Designing a nanobody against a Kribbella MarR regulator

An aspartate stands out at this site, a negative charge on a helix beside leucine, alanine and valine. It belongs to the target, a MarR family transcriptional regulator from Kribbella. Every structure and every effect on binding described here is predicted by computation, not measured.

Target sequence: MFGNLTFALAMVGGSARARVDEVLSEYGIGIRGLGVLAHIAAEPDLSYSALARRSNVTVQTMTASIKTLQNGGFIAPRDPTRAGRAARLLLTPHGARTLAAVDEAVAGMSDTWLSLEAEERGTLAALLGKILRATVERAS

Starting nanobody: QVQLVESGGGLVQPGGRLRLSCAASGFTFDKFAMQWYRQSPGTERELVAAISSRGGKADYGDSVKGRFTISRDNAKTTVYLEMNSLKPEDTATYYCSAGRLFLQYWGRGTQVTVSS

Predicted structure:
Amino acid sequence: MFGNLTFALAMVGGSARARVDEVLSEYGIGIRGLGVLAHIAAEPDLSYSALARRSNVTVQTMTASIKTLQNGGFIAPRDPTRAGRAARLLLTPHGARTLAAVDEAVAGMSDTWLSLEAEERGTLAALLGKILRATVERAS
Amino acid sequence: QVQLVESGGGLVQPGGRLRLSCAASGFTFDKFAMQWYRQSPGTERELVAAISSRGGKADYGDSVKGRFTISRDNAKTTVYLEMNSLKPEDTATYYCSAGRLFLQYWGRGTQVTVSS
Repeated sequence: MFGNLTFALAMVGGSARARVDEVLSEYGIGIRGLGVLAHIAAEPDLSYSALARRSNVTVQTMTASIKTLQNGGFIAPRDPTRAGRAARLLLTPHGARTLAAVDEAVAGMSDTWLSLEAEERGTLAALLGKILRATVERAS
Repeated sequence: QVQLVESGGGLVQPGGRLRLSCAASGFTFDKFAMQWYRQSPGTERELVAAISSRGGKADYGDSVKGRFTISRDNAKTTVYLEMNSLKPEDTATYYCSAGRLFLQYWGRGTQVTVSS
């Protein structure tokens, strides 16, 4: 094991992130864009500011992300006659198909690239879950 | 506003049964896998049961297999945990959870106490 656990997590996390990015590149979307699609799909009436809070970014950054996703054909306003930050967003059929395809493509990904026994993967998942719950609770 | 509200907990004698419910609102319930977790003071939160978004696949922790059954009703946006043959070691706070990709939502929990 590395002499520093934070550094070890950074190295392993970087490798995991690279594999996720490789999968997402096939669908023309990055991990931040995927996150926005997932939030809109989960809670259809979120405002721009609510989306920004969910994503831990500024409203300015979220507005830019939404514009990119709209230009890519992944999302559209619920009411085409309303514009700007007052608009509520929906996934287009393309956006919904992309999200569903990503769901399937990432299913079981850890089983194919981690060199761990099944029991070890279970233990790791439990420990990561504990870490993630503590992090979310402190941030809220 | 996402809400997961557990109910049905309580005090029960060993060998008894309980049915937990989790009412969900504020999100697209039918796209999320649902889980029940439990935690006793001083222990790690552990997975009890999980059910796929469409209800076709369920998984259970080893200590509850054969005794607990998870199910869901997507029309009522509710997930259930049927608990039979309860033992003192099943005493815990039970949490409902919903997951999809990196999204995870949690309920506030309901207490189950198995004691004579």

Numbering runs sequentially along each chain, without an antibody scheme. The aspartate is the target's D103, distinct from the binder's L103. All replacements are in the binder, and each candidate is built on the running best and compared with it.

Q: The binder's Y105, in CDR3, hydrogen-bonds to E43 in a target loop. What does Y105K do?

A: It is predicted to impair binding, and no reliable pose emerges. Lysine could pair with glutamate, but its flexible chain may be a poor substitute for a ring that holds a hydroxyl in place.

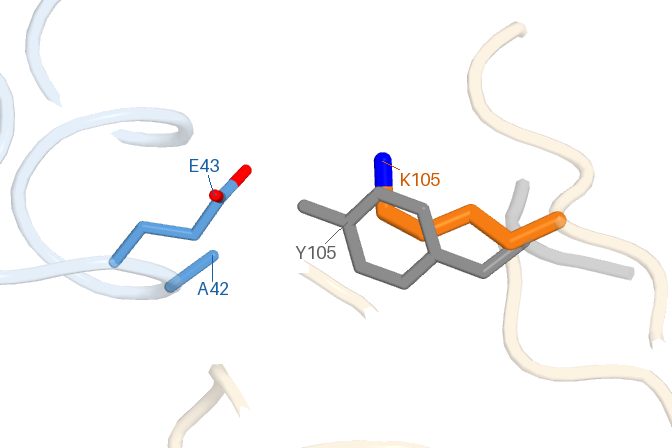
Y105K laid onto the earlier design's pose near target A42 and E43, with the old side chain gray, the new one orange and the target's residues blue. These views use one predicted model apiece and draw its polar contacts as dashes; the discussion ignores those that don't recur across predictions.

Q: In CDR3, R100 rests on target L99 and forms a salt bridge with target D103, while S53 in CDR2 makes no lasting contact. What follows from S53A with R100Y?

A: Predicted binding improves greatly, and this pair joins the running best. Y100 lies against target A38 and D103 and hydrogen-bonds to the latter. The binder's K31 takes up the salt bridge to D103, and its T28 adds a hydrogen bond to the target's A42 backbone. A53 stays out of contact, so tyrosine is the likelier cause, though this candidate cannot separate the two.

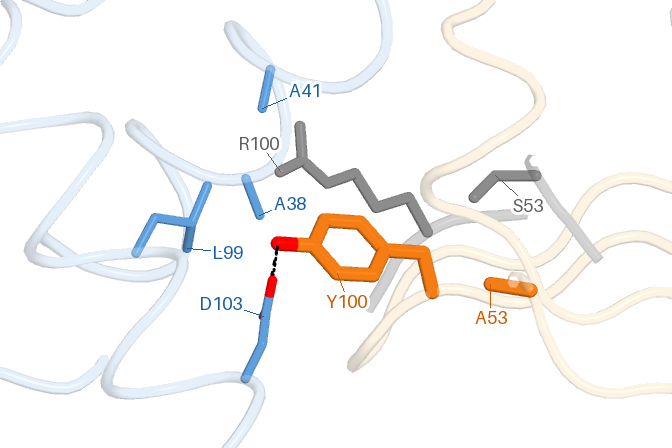
R100Y and S53A, shown with target A38, A41, L99 and D103.

Q: L103 in CDR3 nestles against target A38 and H39. How does L103H fare?

A: A large loss of binding is predicted, with no dependable pose. A polar, flat ring probably fits this patch less well than leucine's branched hydrocarbon.

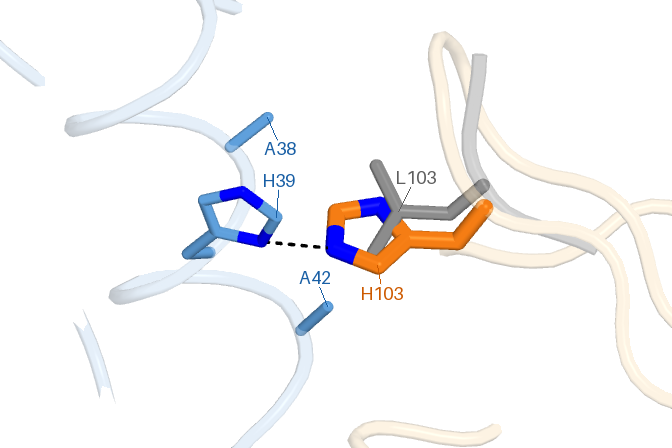
L103H beside target A38, H39 and A42.

Q: D59 in CDR2 lies against target A118. What happens with D59G?

A: This is predicted to impair binding severely, and the binder cannot be placed with confidence. Glycine removes the side chain and may loosen the backbone, although one contact hardly explains so large an effect.

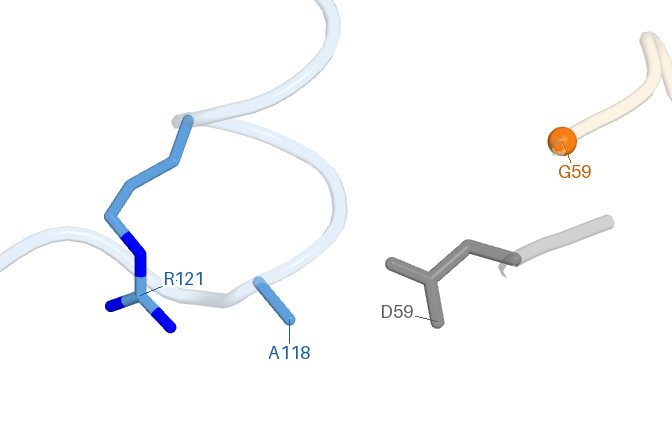
D59G with target A118 and R121.

Q: S52 in CDR2 has no stable contact with the target. What does S52T bring?

A: The model predicts impaired binding. T52 makes no stable contact either. The binder's W106 gains contact with target R133, but its K31 loses the salt bridge to target D103, so the extra methyl may act indirectly by shifting the loops.

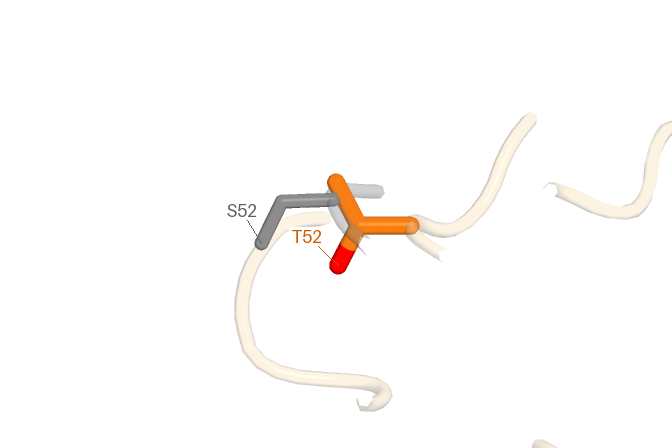
S52T, with no target residue near enough to draw.

Q: What about L103F, replacing the leucine that sits on target A38 and H39?

A: Binding is predicted to suffer heavily. F103 keeps both contacts and reaches target A42, but the binder's L101 loses target L34. The larger ring may displace the rest of CDR3, so an added contact need not mean a better fit.

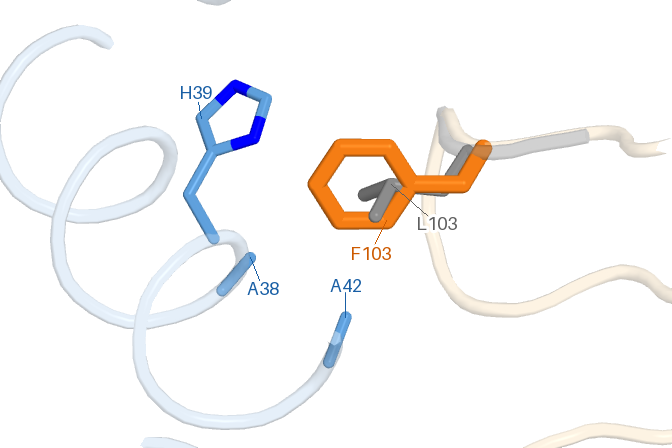
L103F next to target A38, H39 and A42.

Q: L101 in CDR3 touches target L34. What is the effect of L101Y?

A: It is predicted to improve binding and is carried forward in the running best. Y101 keeps target L34, adds V106 and hydrogen-bonds to D103. The binder's W106 gains target R133, while its F102 gives up L34. Tyrosine seems suited to a place where a hydrophobic surface borders an acid, offering a ring to one and a hydroxyl to the other.

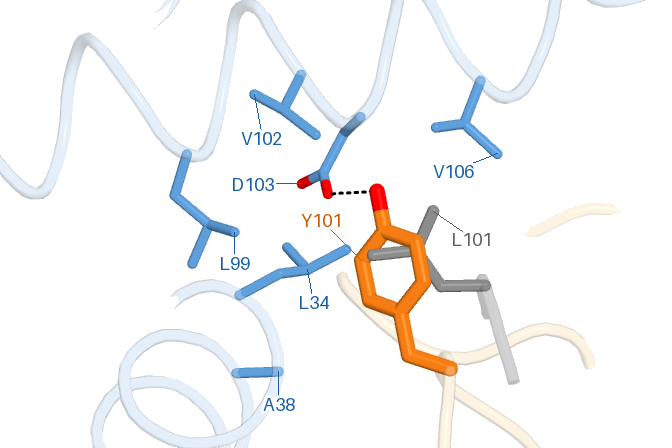
L101Y among target L34, A38, L99, V102, D103 and V106.

Q: In CDR1, F27 grazes target A42 and F32 rests against it. How do F27I and F32K do together?

A: They are predicted to impair binding greatly, leaving no trustworthy pose. Losing two rings may disturb the loop, and lysine brings a charge toward a nonpolar residue, but neither replacement can be blamed individually.

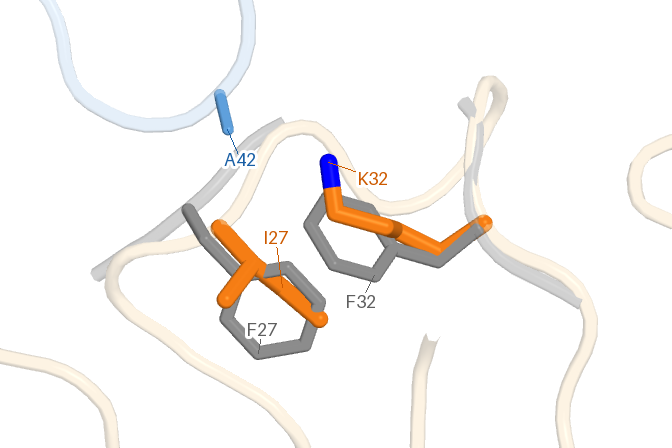
F32K and F27I laid onto the earlier design's pose, near target A42.

Q: The binder's Y100 contacts target A38 and hydrogen-bonds to D103, and its L103 covers target A38 and H39. What comes of Y100T with L103D?

A: Predicted binding falls sharply, and the pose becomes uncertain. Threonine probably lacks tyrosine's reach, while aspartate puts a charge where leucine lay. Either or both could be responsible.

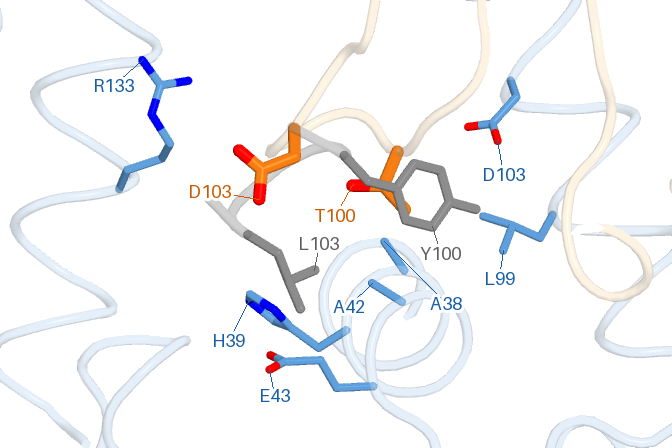
Y100T and L103D with target A38, H39, A42, E43, L99, D103 and R133.

Q: K31 in CDR1 forms a salt bridge with target D103. What does K31W change?

A: The prediction is impaired binding. W31 spreads over target A41, A96, L99 and A100, and the binder's Y100 and Y101 add packing, but the salt bridge goes, as does the contact of binder V2 with target E43. The charge pair appears to be worth more than the extra covered surface.

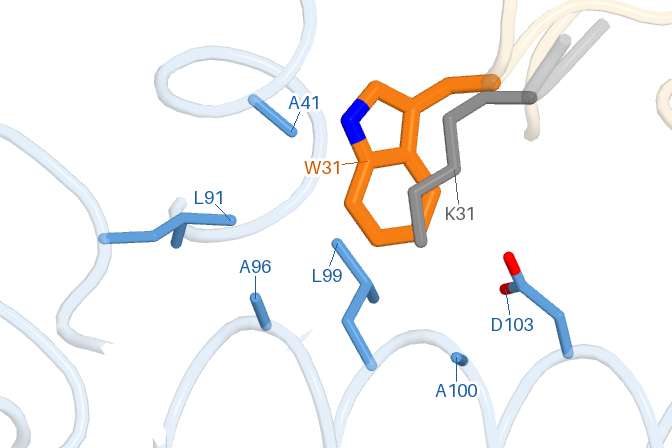
K31W near target A41, L91, A96, L99, A100 and D103.

Q: How does the binder respond to Y105W, replacing the tyrosine that hydrogen-bonds to target E43?

A: Binding is predicted to be much weaker, and no convincing pose is found. Tryptophan is aromatic too, but it is bulkier and holds its hydrogen-bond donor elsewhere, perhaps out of the glutamate's reach.

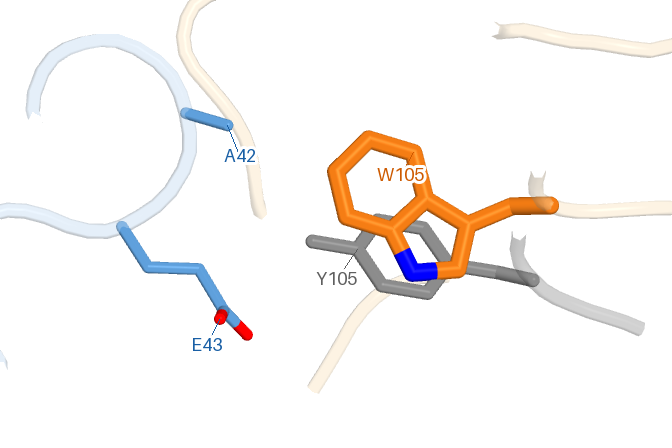
Y105W beside target A42 and E43.

Q: F102 in CDR3 lies on target I31 and G35. What does F102E do?

A: It is predicted to impair binding badly, with no settled pose. Glycine leaves room on a helix for a ring to lie close, whereas a carboxylate there would probably lose water without gaining a partner.

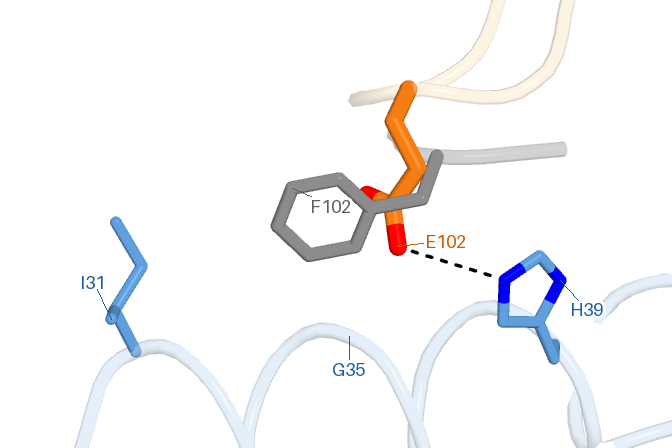
F102E with target I31, G35 and H39.

Q: A58 in CDR2 has no regular contact, while Y100 packs against target A38 and D103 and hydrogen-bonds to the aspartate. What results from A58T with Y100R?

A: A steep drop in binding is predicted, and the placement is unreliable. Losing the tyrosine's contacts is the obvious suspect, but threonine could contribute.

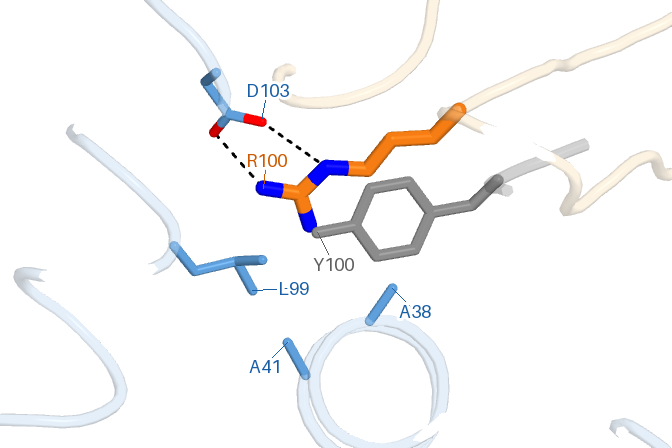
Y100R with target A38, A41, L99 and D103.

Q: G26 in CDR1 brushes target A42 and E43, and Y105 hydrogen-bonds to E43. What if G26D accompanies Y105W?

A: The pair is predicted to impair binding greatly. D26 makes no lasting contact, and W105 leans on target E43 without the hydrogen bond. Y105W alone already brings a large predicted loss, so the aspartate's own effect is unclear.

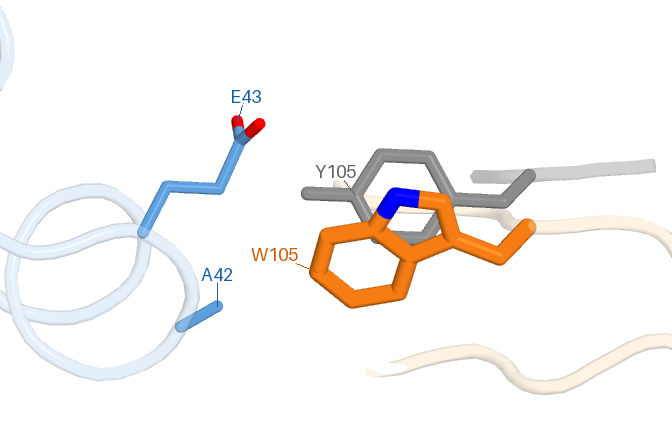
Y105W near target A42 and E43.

Q: The binder's F27 lightly touches target A42, and its Y100 engages target A38 and D103. How does F27Y with Y100P turn out?

A: Predicted binding is far poorer, and no pose is well supported. Proline cannot donate a hydrogen bond and may bend CDR3, though the added hydroxyl at position 27 is not tested separately.

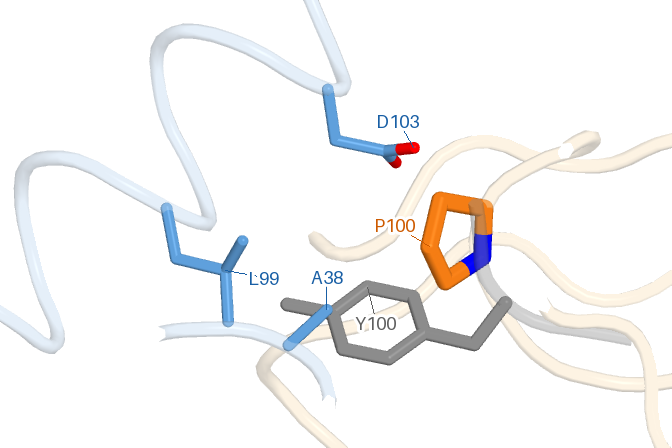
Y100P with target A38, L99 and D103.

Q: What does Y100R do on its own, replacing the tyrosine that contacts target A38 and D103?

A: It is predicted to impair binding greatly, again without a reliable pose. This isolates position 100 and supports tyrosine as the source of the earlier gain. Arginine does pair with target D103 in the starting design, so it can reach, but a ring with a hydroxyl apparently fits better.

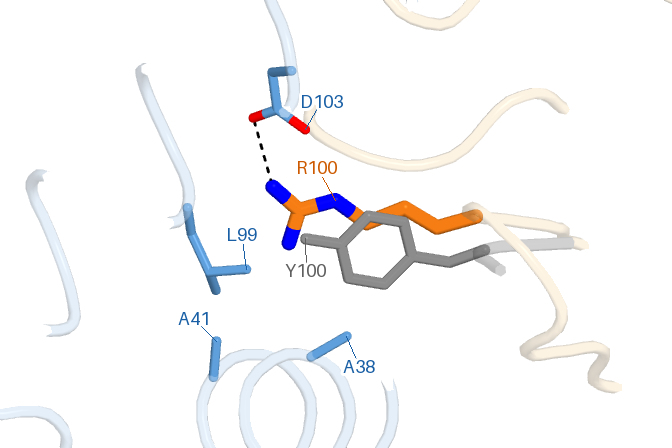
Y100R alongside target A38, A41, L99 and D103.

Q: R54 in CDR2 forms a salt bridge with target E104. What follows from R54E?

A: Predicted binding is about unchanged, and the running best stays as it is. E54 has no stable contact, but the binder's framework E44 gains a salt bridge with target K130, and its Y101 adds packing on target D103. The lost pair may be dispensable, or these gains may offset it.

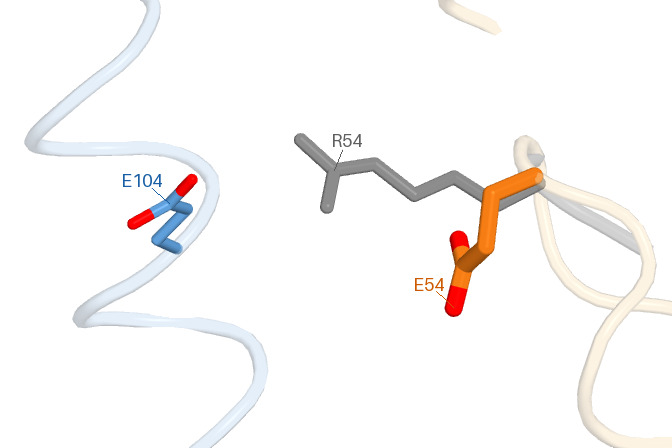
R54E with target E104.

The overall best carries S53A, R100Y and L101Y. It is predicted to bind far better than the start, with moderate confidence in the modelled interface.

Final nanobody: QVQLVESGGGLVQPGGRLRLSCAASGFTFDKFAMQWYRQSPGTERELVAAISARGGKADYGDSVKGRFTISRDNAKTTVYLEMNSLKPEDTATYYCSAGYYFLQYWGRGTQVTVSS

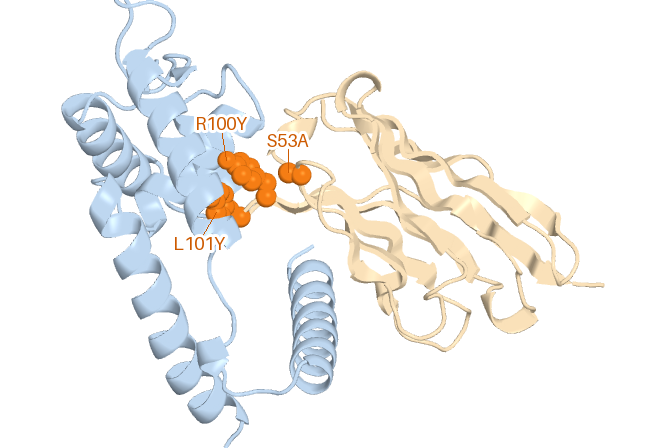
The final complex, with the target pale blue, the binder pale orange and the side chains that differ from the start as orange spheres.

The predictions favor surrounding target D103 with a lysine at binder position 31 and tyrosines at 100 and 101, whose rings also cover target A38, L34 and V106. They favor phenylalanine at binder 102 over target I31 and G35, leucine at 103 against A38 and H39, and tyrosine at 105 bonding to E43. The binder's T28 and F32 hold the region around target A42, and its framework R45 and W106 meet target R133.

The predictions argue against charges at binder positions 102 and 103, rings at 103, and trading the polar interactions at 31 or 105 for tryptophan's bulk. They also favor keeping the binder's S52 and D59, despite their sparse contacts, while position 54 tolerates a reversed charge.